Nanobody variants against deoxyxylulose-5-phosphate synthase

The target was deoxyxylulose-5-phosphate synthase from Actinomycetes: MPHRFAHVCLDCRISLKLARYDERGGERGHRCPRCREALVCAGDAFAAPPRRDVDAWRVVGALLAAGVDFRQACCGCGPGYRPRTLREVRERTERARRTGEPLGRALRTPQAARVPMAKVA

The starting binder was this nanobody, numbered sequentially along its chain: QVQLQESGGGLVQAGGSLRLSCAASGNLLSPKDVGWYRQAPGKEREFVAAIDIVDITKYADSVKGRFTISRDNAKNTVYLQMNSLKPEDTAVYYCAAEKIGPYGLETYWGQGTQVTVSS

Predicted structure:
Amino acid sequence: MPHRFAHVCLDCRISLKLARYDERGGERGHRCPRCREALVCAGDAFAAPPRRDVDAWRVVGALLAAGVDFRQACCGCGPGYRPRTLREVRERTERARRTGEPLGRALRTPQAARVPMAKVA
Amino acid sequence: QVQLQESGGGLVQAGGSLRLSCAASGNLLSPKDVGWYRQAPGKEREFVAAIDIVDITKYADSVKGRFTISRDNAKNTVYLQMNSLKPEDTAVYYCAAEKIGPYGLETYWGQGTQVTVSS
């Protein structure tokens, strides 16, 4: 069987496991059965949030927009750390802006600690 | 395809206020960014403000403190509240949305709405 990847519709908050590549190795396009918009590949280690969990789907959207998908990190290990909450996404996004760190790296970092703010003299 | 409809433009005196609206035929809750750009006659289109999927906002320096971008998820609409308007804010204001597509980010533009600030 061809290797299947989760393809998501962020508007409808659904996920379908579909072949990513055609017989010639090109990427296949897929459409959402609910709204007909083109689906986005999320990876082969994606676990879809419940459809009613709008905030979890916003997290998924933010990750995919930053080029952070849910591919297997190694054989059966899953994708590694990914933020699960809007707070985690916001914290890493703000840190990346402040420090110049690439956003994708910041979003993959399992660090939750806050850096104390020093007073400006 | 997502279609964007701006409204709320018009003529206003300096120091006045306007609220622009950007309504979409598609779902604006999923786009990476929704934002406002403006173009005055003889000038290049310039960034004004944007709001992302997690509600982080960005503003051009020329509008900080005077303009506020916001989103109403129930109405699928993004707003630009423009206060303390100046004649140099006169421009056509465009709504733009970036959505995640199968081949990367896709940008959609509205038709534009004229804002004219008289001295």

All structures and binding effects described here came from computation rather than measurement.

Trial 1. The first replacement was T to L at position 57, in the binder's CDR2, where threonine only grazed target R97. Against the starting sequence, the variant won on predicted affinity and became the parent sequence. Leucine also only grazed R97, so the contacts did not explain the gain.

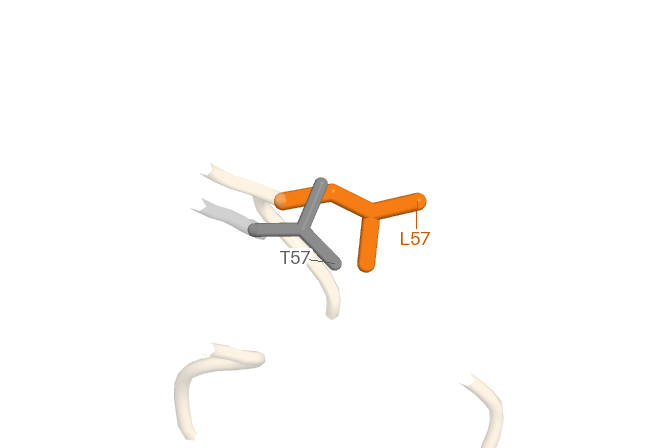
T to L at position 57, with the old side chain gray and the new one orange; target residues, blue in other close-ups, are too distant to appear. The close-ups each come from a single predicted structure, whose polar contacts are dashed; the description keeps to bonds found in a majority of the models.

Trial 2. In CDR1, S to I at position 30 replaced a serine that rested against target D11. Once isoleucine was introduced, the nanobody was predicted to bind neither more tightly nor more weakly, and serine stayed. Isoleucine lay against target L10 instead, perhaps trading one contact for another of similar value.

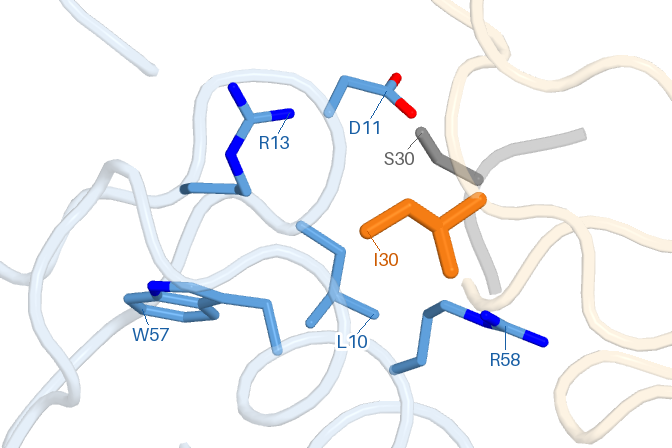
S to I at position 30, with target L10, D11, R13, W57 and R58.

Trial 3. D to W at position 55 removed a CDR2 aspartate that formed salt bridges with target R58 and R90. Compared with the parent sequence, the variant's modelled binding was judged worse. Tryptophan leaned on target R58, and binder R71 no longer sat near that like charge, but apparently neither change made up for the lost salt bridges.

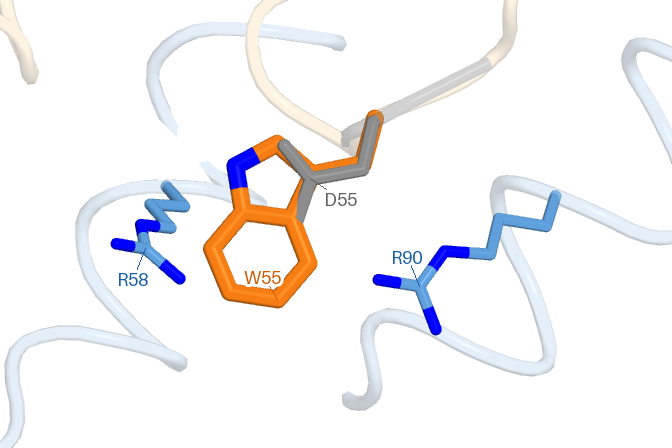
D to W at position 55, with target R58 and R90.

Trial 4. N to D at position 27 altered a CDR1 asparagine that touched target D11. Following the replacement, the complex showed severely impaired predicted binding, and the binder could not be placed reliably. The two side chains are nearly the same size, so a likely cause was repulsion between the new negative charge and D11.

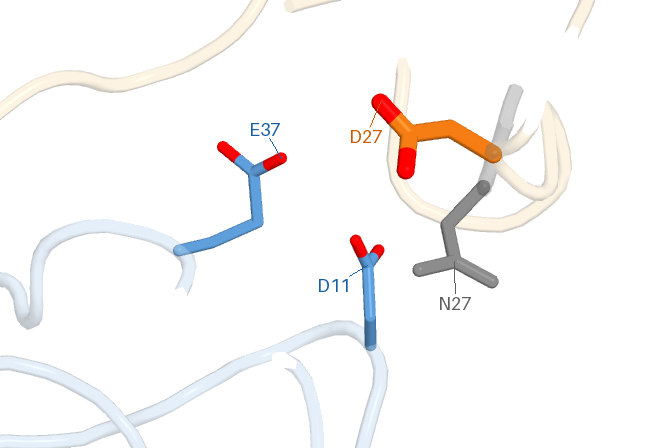
N to D at position 27, with target D11 and E37.

Trial 5. L to P at position 57 replaced the CDR2 leucine that brushed target R97. With this replacement, affinity was expected to decrease. Proline kept the same marginal contact, so the cost may have come from its ring, which restricts the backbone and removes an amide hydrogen.

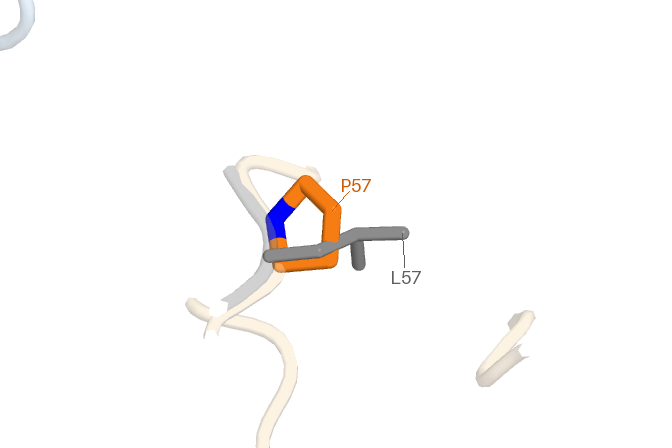
L to P at position 57, with no target residue near enough to draw.

Trial 6. I to T at position 53 changed a CDR2 isoleucine that sat against target G61 and A62 and made a backbone hydrogen bond to target R58. Against the parent sequence, the variant lost heavily on predicted affinity, and no dependable binding arrangement emerged. Glycine and alanine leave a helix surface open to close nonpolar packing, for which threonine was probably too short and polar.

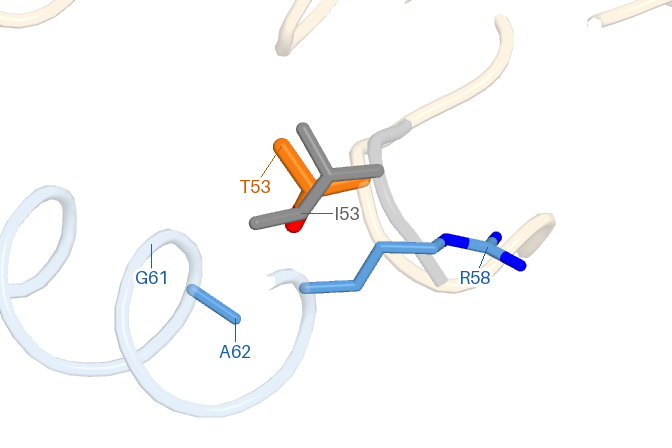
I to T at position 53, with target R58, G61 and A62.

Trial 7. K to R at position 58 of the binder exchanged a CDR2 lysine that touched target R97 despite their like charges. Once arginine was introduced, modelled binding became neither tighter nor weaker, and lysine was retained. Arginine kept both the contact and the unfavorable charge pairing, which plausibly explained the tie. An added contact between binder I56 and target E94 brought no evident benefit.

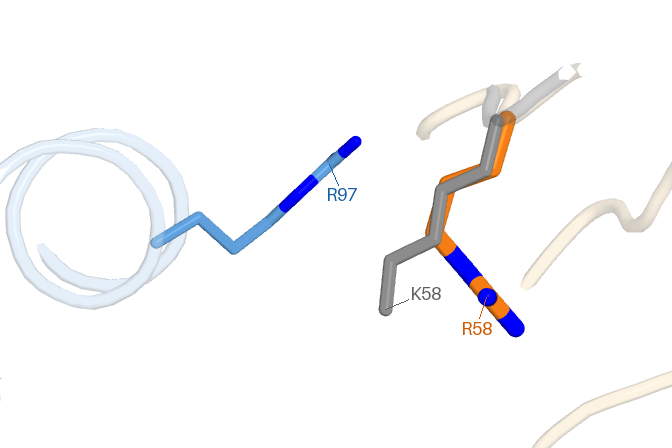
K to R at binder position 58, with target R97.

Trial 8. V to Q at position 54 replaced a CDR2 valine nestled among target L86, V89 and R90, with a backbone hydrogen bond to R90. The variant's predicted binding was judged far worse than that of the parent sequence, and its position on the target was uncertain. The longer, polar glutamine was probably a poor match for this largely hydrophobic patch.

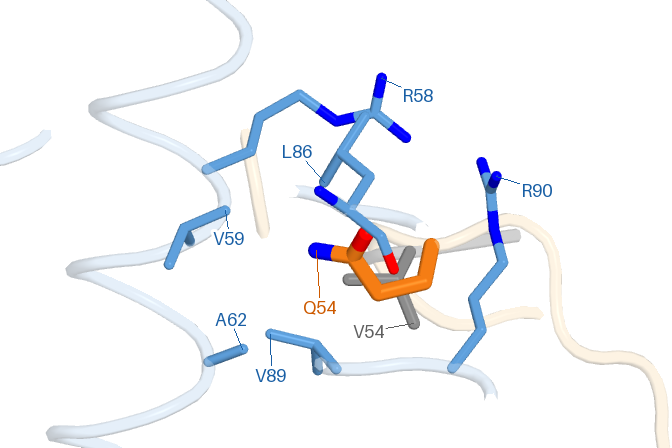
V to Q at position 54, laid onto the parent sequence's pose, with target R58, V59, A62, L86, V89 and R90.

Trial 9. I to Y at position 53 returned to the CDR2 isoleucine covering target G61 and A62. Following this replacement, the modelled complex showed impaired binding. Tyrosine kept those contacts and the backbone hydrogen bond to target R58, and also reached target A65. Elsewhere, binder K32 gained a salt bridge to target D11, while binder N27 lost contact with it. The bulky ring may have fitted the helix less snugly despite its longer reach.

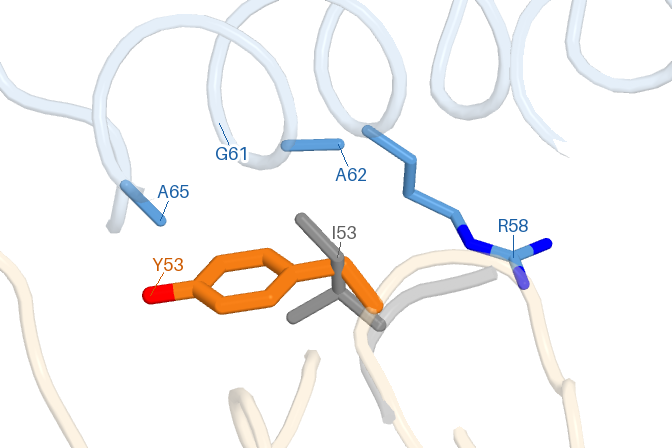
I to Y at position 53, with target R58, G61, A62 and A65.

Trial 10. In CDR3, K to A at position 99 removed a lysine that formed a salt bridge with target D11. With alanine there, affinity was expected to fall sharply. No trustworthy model of the complex was obtained, suggesting that the charge pair, which alanine cannot supply, had helped anchor the binder.

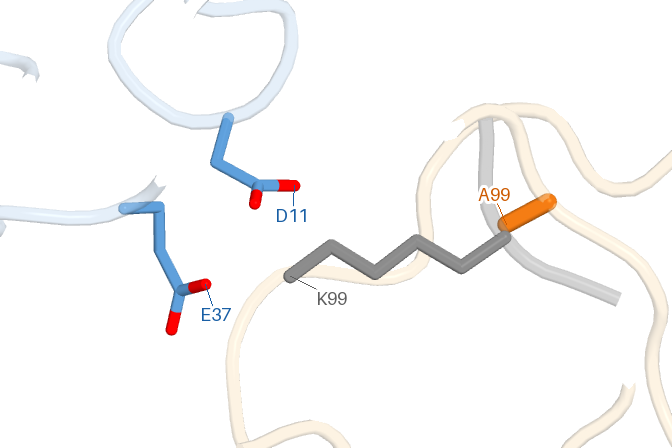
K to A at position 99, with target D11 and E37.

Trial 11. I to R at position 56 replaced a CDR2 isoleucine lying against target R90 and T93. Against the parent sequence, the variant lost by a wide margin on computed affinity, and its bound arrangement could not be established. Arginine probably sacrificed compact nonpolar packing while bringing positive charge toward target R90 and R97.

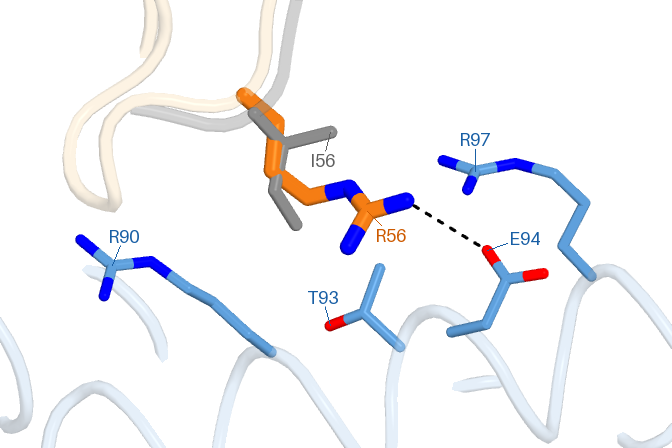
I to R at position 56, with target R90, T93, E94 and R97.

Trial 12. I to Y at position 56 exchanged the same isoleucine, beside target R90 and T93, for an aromatic residue. Once tyrosine was introduced, the nanobody became a weaker binder in the prediction. Tyrosine hydrogen-bonded to target E94 and R97 and rested on R97, but gave up both original contacts. The new polar bonds were apparently worth less than the packing they displaced.

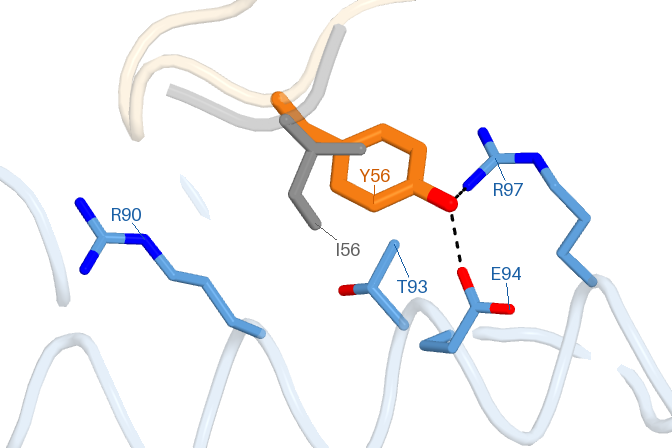
I to Y at position 56, with target R90, T93, E94 and R97.

Trial 13. L to V at position 105 shortened a CDR3 side chain that just reached target A65. Set beside the parent sequence, the variant was judged worse in predicted binding. Valine made no consistent target contact. Losing so faint a touch may not have been the whole explanation, since leucine could also have supported the loop's shape.

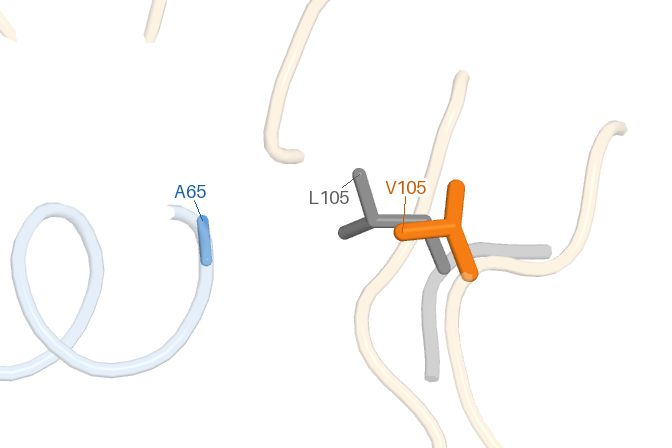
L to V at position 105, with target A65.

Trial 14. D to S at position 33 replaced a CDR1 aspartate that had no stable contact with the target. Following the replacement, the complex showed improved predicted binding, and the variant became the parent sequence. Serine had no stable contact either, but binder N27 left target D11 to touch target C35 and E37, hydrogen-bonding to the latter. The benefit was presumably indirect, through a shifted loop or less negative charge near an acidic part of the target.

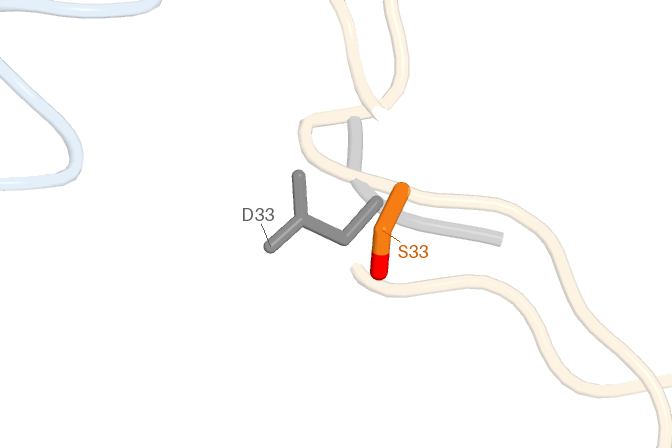
D to S at position 33, with no target residue near enough to draw.

Trial 15. K to Y at position 58 of the binder replaced the CDR2 lysine, which in this parent sequence made no lasting target contact. With this replacement, affinity was expected to increase, and it was carried forward. Tyrosine lay against target R97, probably because an uncharged ring can pack beside arginine without the repulsion that lysine or arginine would meet. CDR1 also rearranged: binder L29 met target R58, binder S30 touched and hydrogen-bonded to target D11, and binder N27 released target C35 and E37.

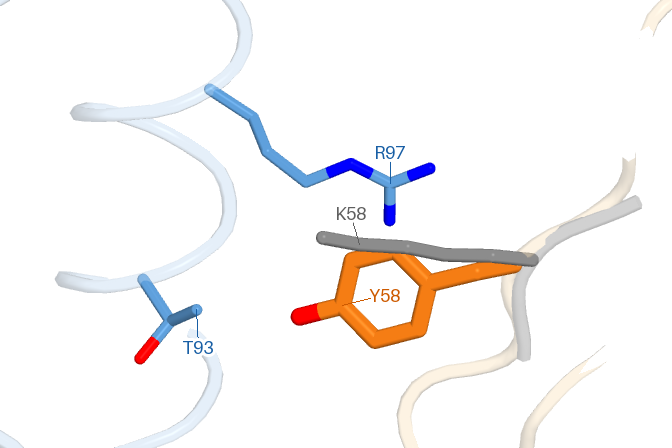
K to Y at binder position 58, with target T93 and R97.

Trial 16. S to I at position 30 was tried again, now that this CDR1 serine touched target L10 and D11 and hydrogen-bonded to D11. Against the parent sequence, the variant tied on predicted affinity and was not kept. Isoleucine contacted target L10, R13, W57 and R58. Binder N27 regained target C35 and E37, while binder L29 lost target R58. Broader packing may have roughly offset the lost hydrogen bond to D11.

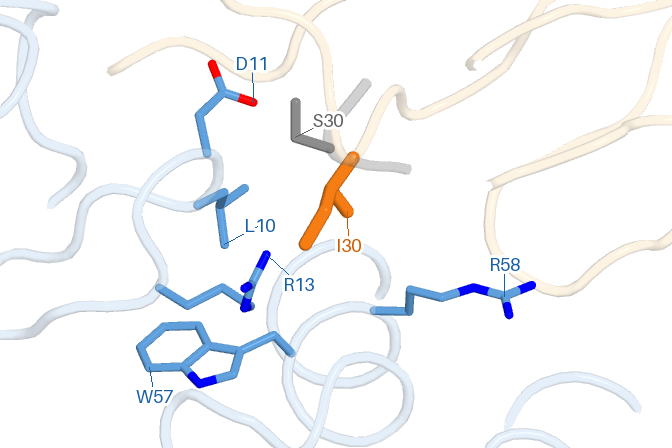
S to I at position 30, with target L10, D11, R13, W57 and R58.

Trial 17. L to E at position 57 put an acidic residue in place of the CDR2 leucine that skimmed target R97. Once glutamate was introduced, computed binding became neither tighter nor weaker, so leucine remained. Glutamate scarcely reached R97 and formed no salt bridge. The tie suggested that leucine's advantage over threonine had not simply come from hydrophobicity.

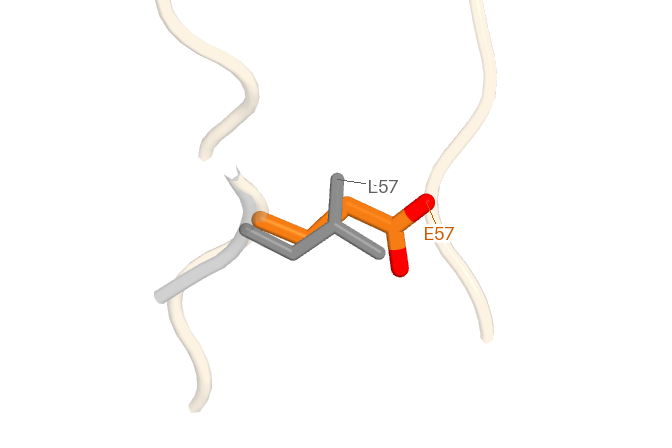
L to E at position 57, with no target residue near enough to draw.

The best design overall combined T to L at position 57, D to S at position 33 and K to Y at position 58, and was predicted to bind far better than the starting binder.

Its sequence was: QVQLQESGGGLVQAGGSLRLSCAASGNLLSPKSVGWYRQAPGKEREFVAAIDIVDILYYADSVKGRFTISRDNAKNTVYLQMNSLKPEDTAVYYCAAEKIGPYGLETYWGQGTQVTVSS

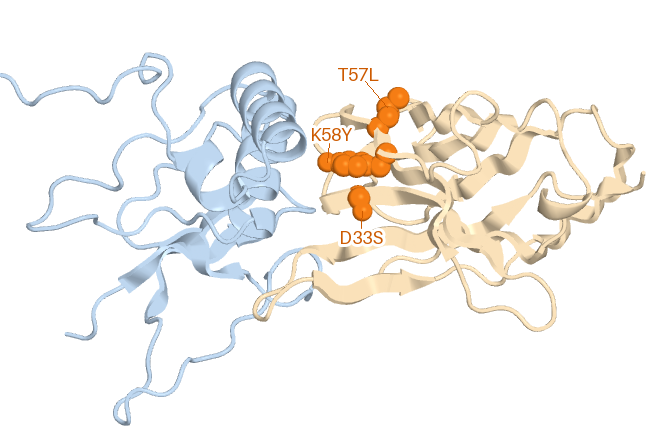
The final complex, with the target pale blue, the binder pale orange and the side chains that differ from the start as orange spheres.

Against this target, the predictions favored medium-sized, branched hydrophobic side chains in CDR2: binder I53 on target G61 and A62, binder V54 among target L86, V89 and R90, and binder I56 on target R90 and T93. They also favored complementary charges around that core, with acidic binder D55 facing target R58 and basic binder K99 facing target D11 and E37.

At the binder's periphery, they favored an uncharged aromatic at position 58, serine over aspartate at 33, leucine over valine at 105, and leucine or glutamate at 57. Position 30 accepted serine or isoleucine. The replacements to avoid most, by predicted binding, were polar or charged ones at 53, 54 and 56, a negative charge at 27, and removal of the lysine at 99. Large aromatics at 53, 55 or 56 and proline at 57 were also disfavored, though less severely.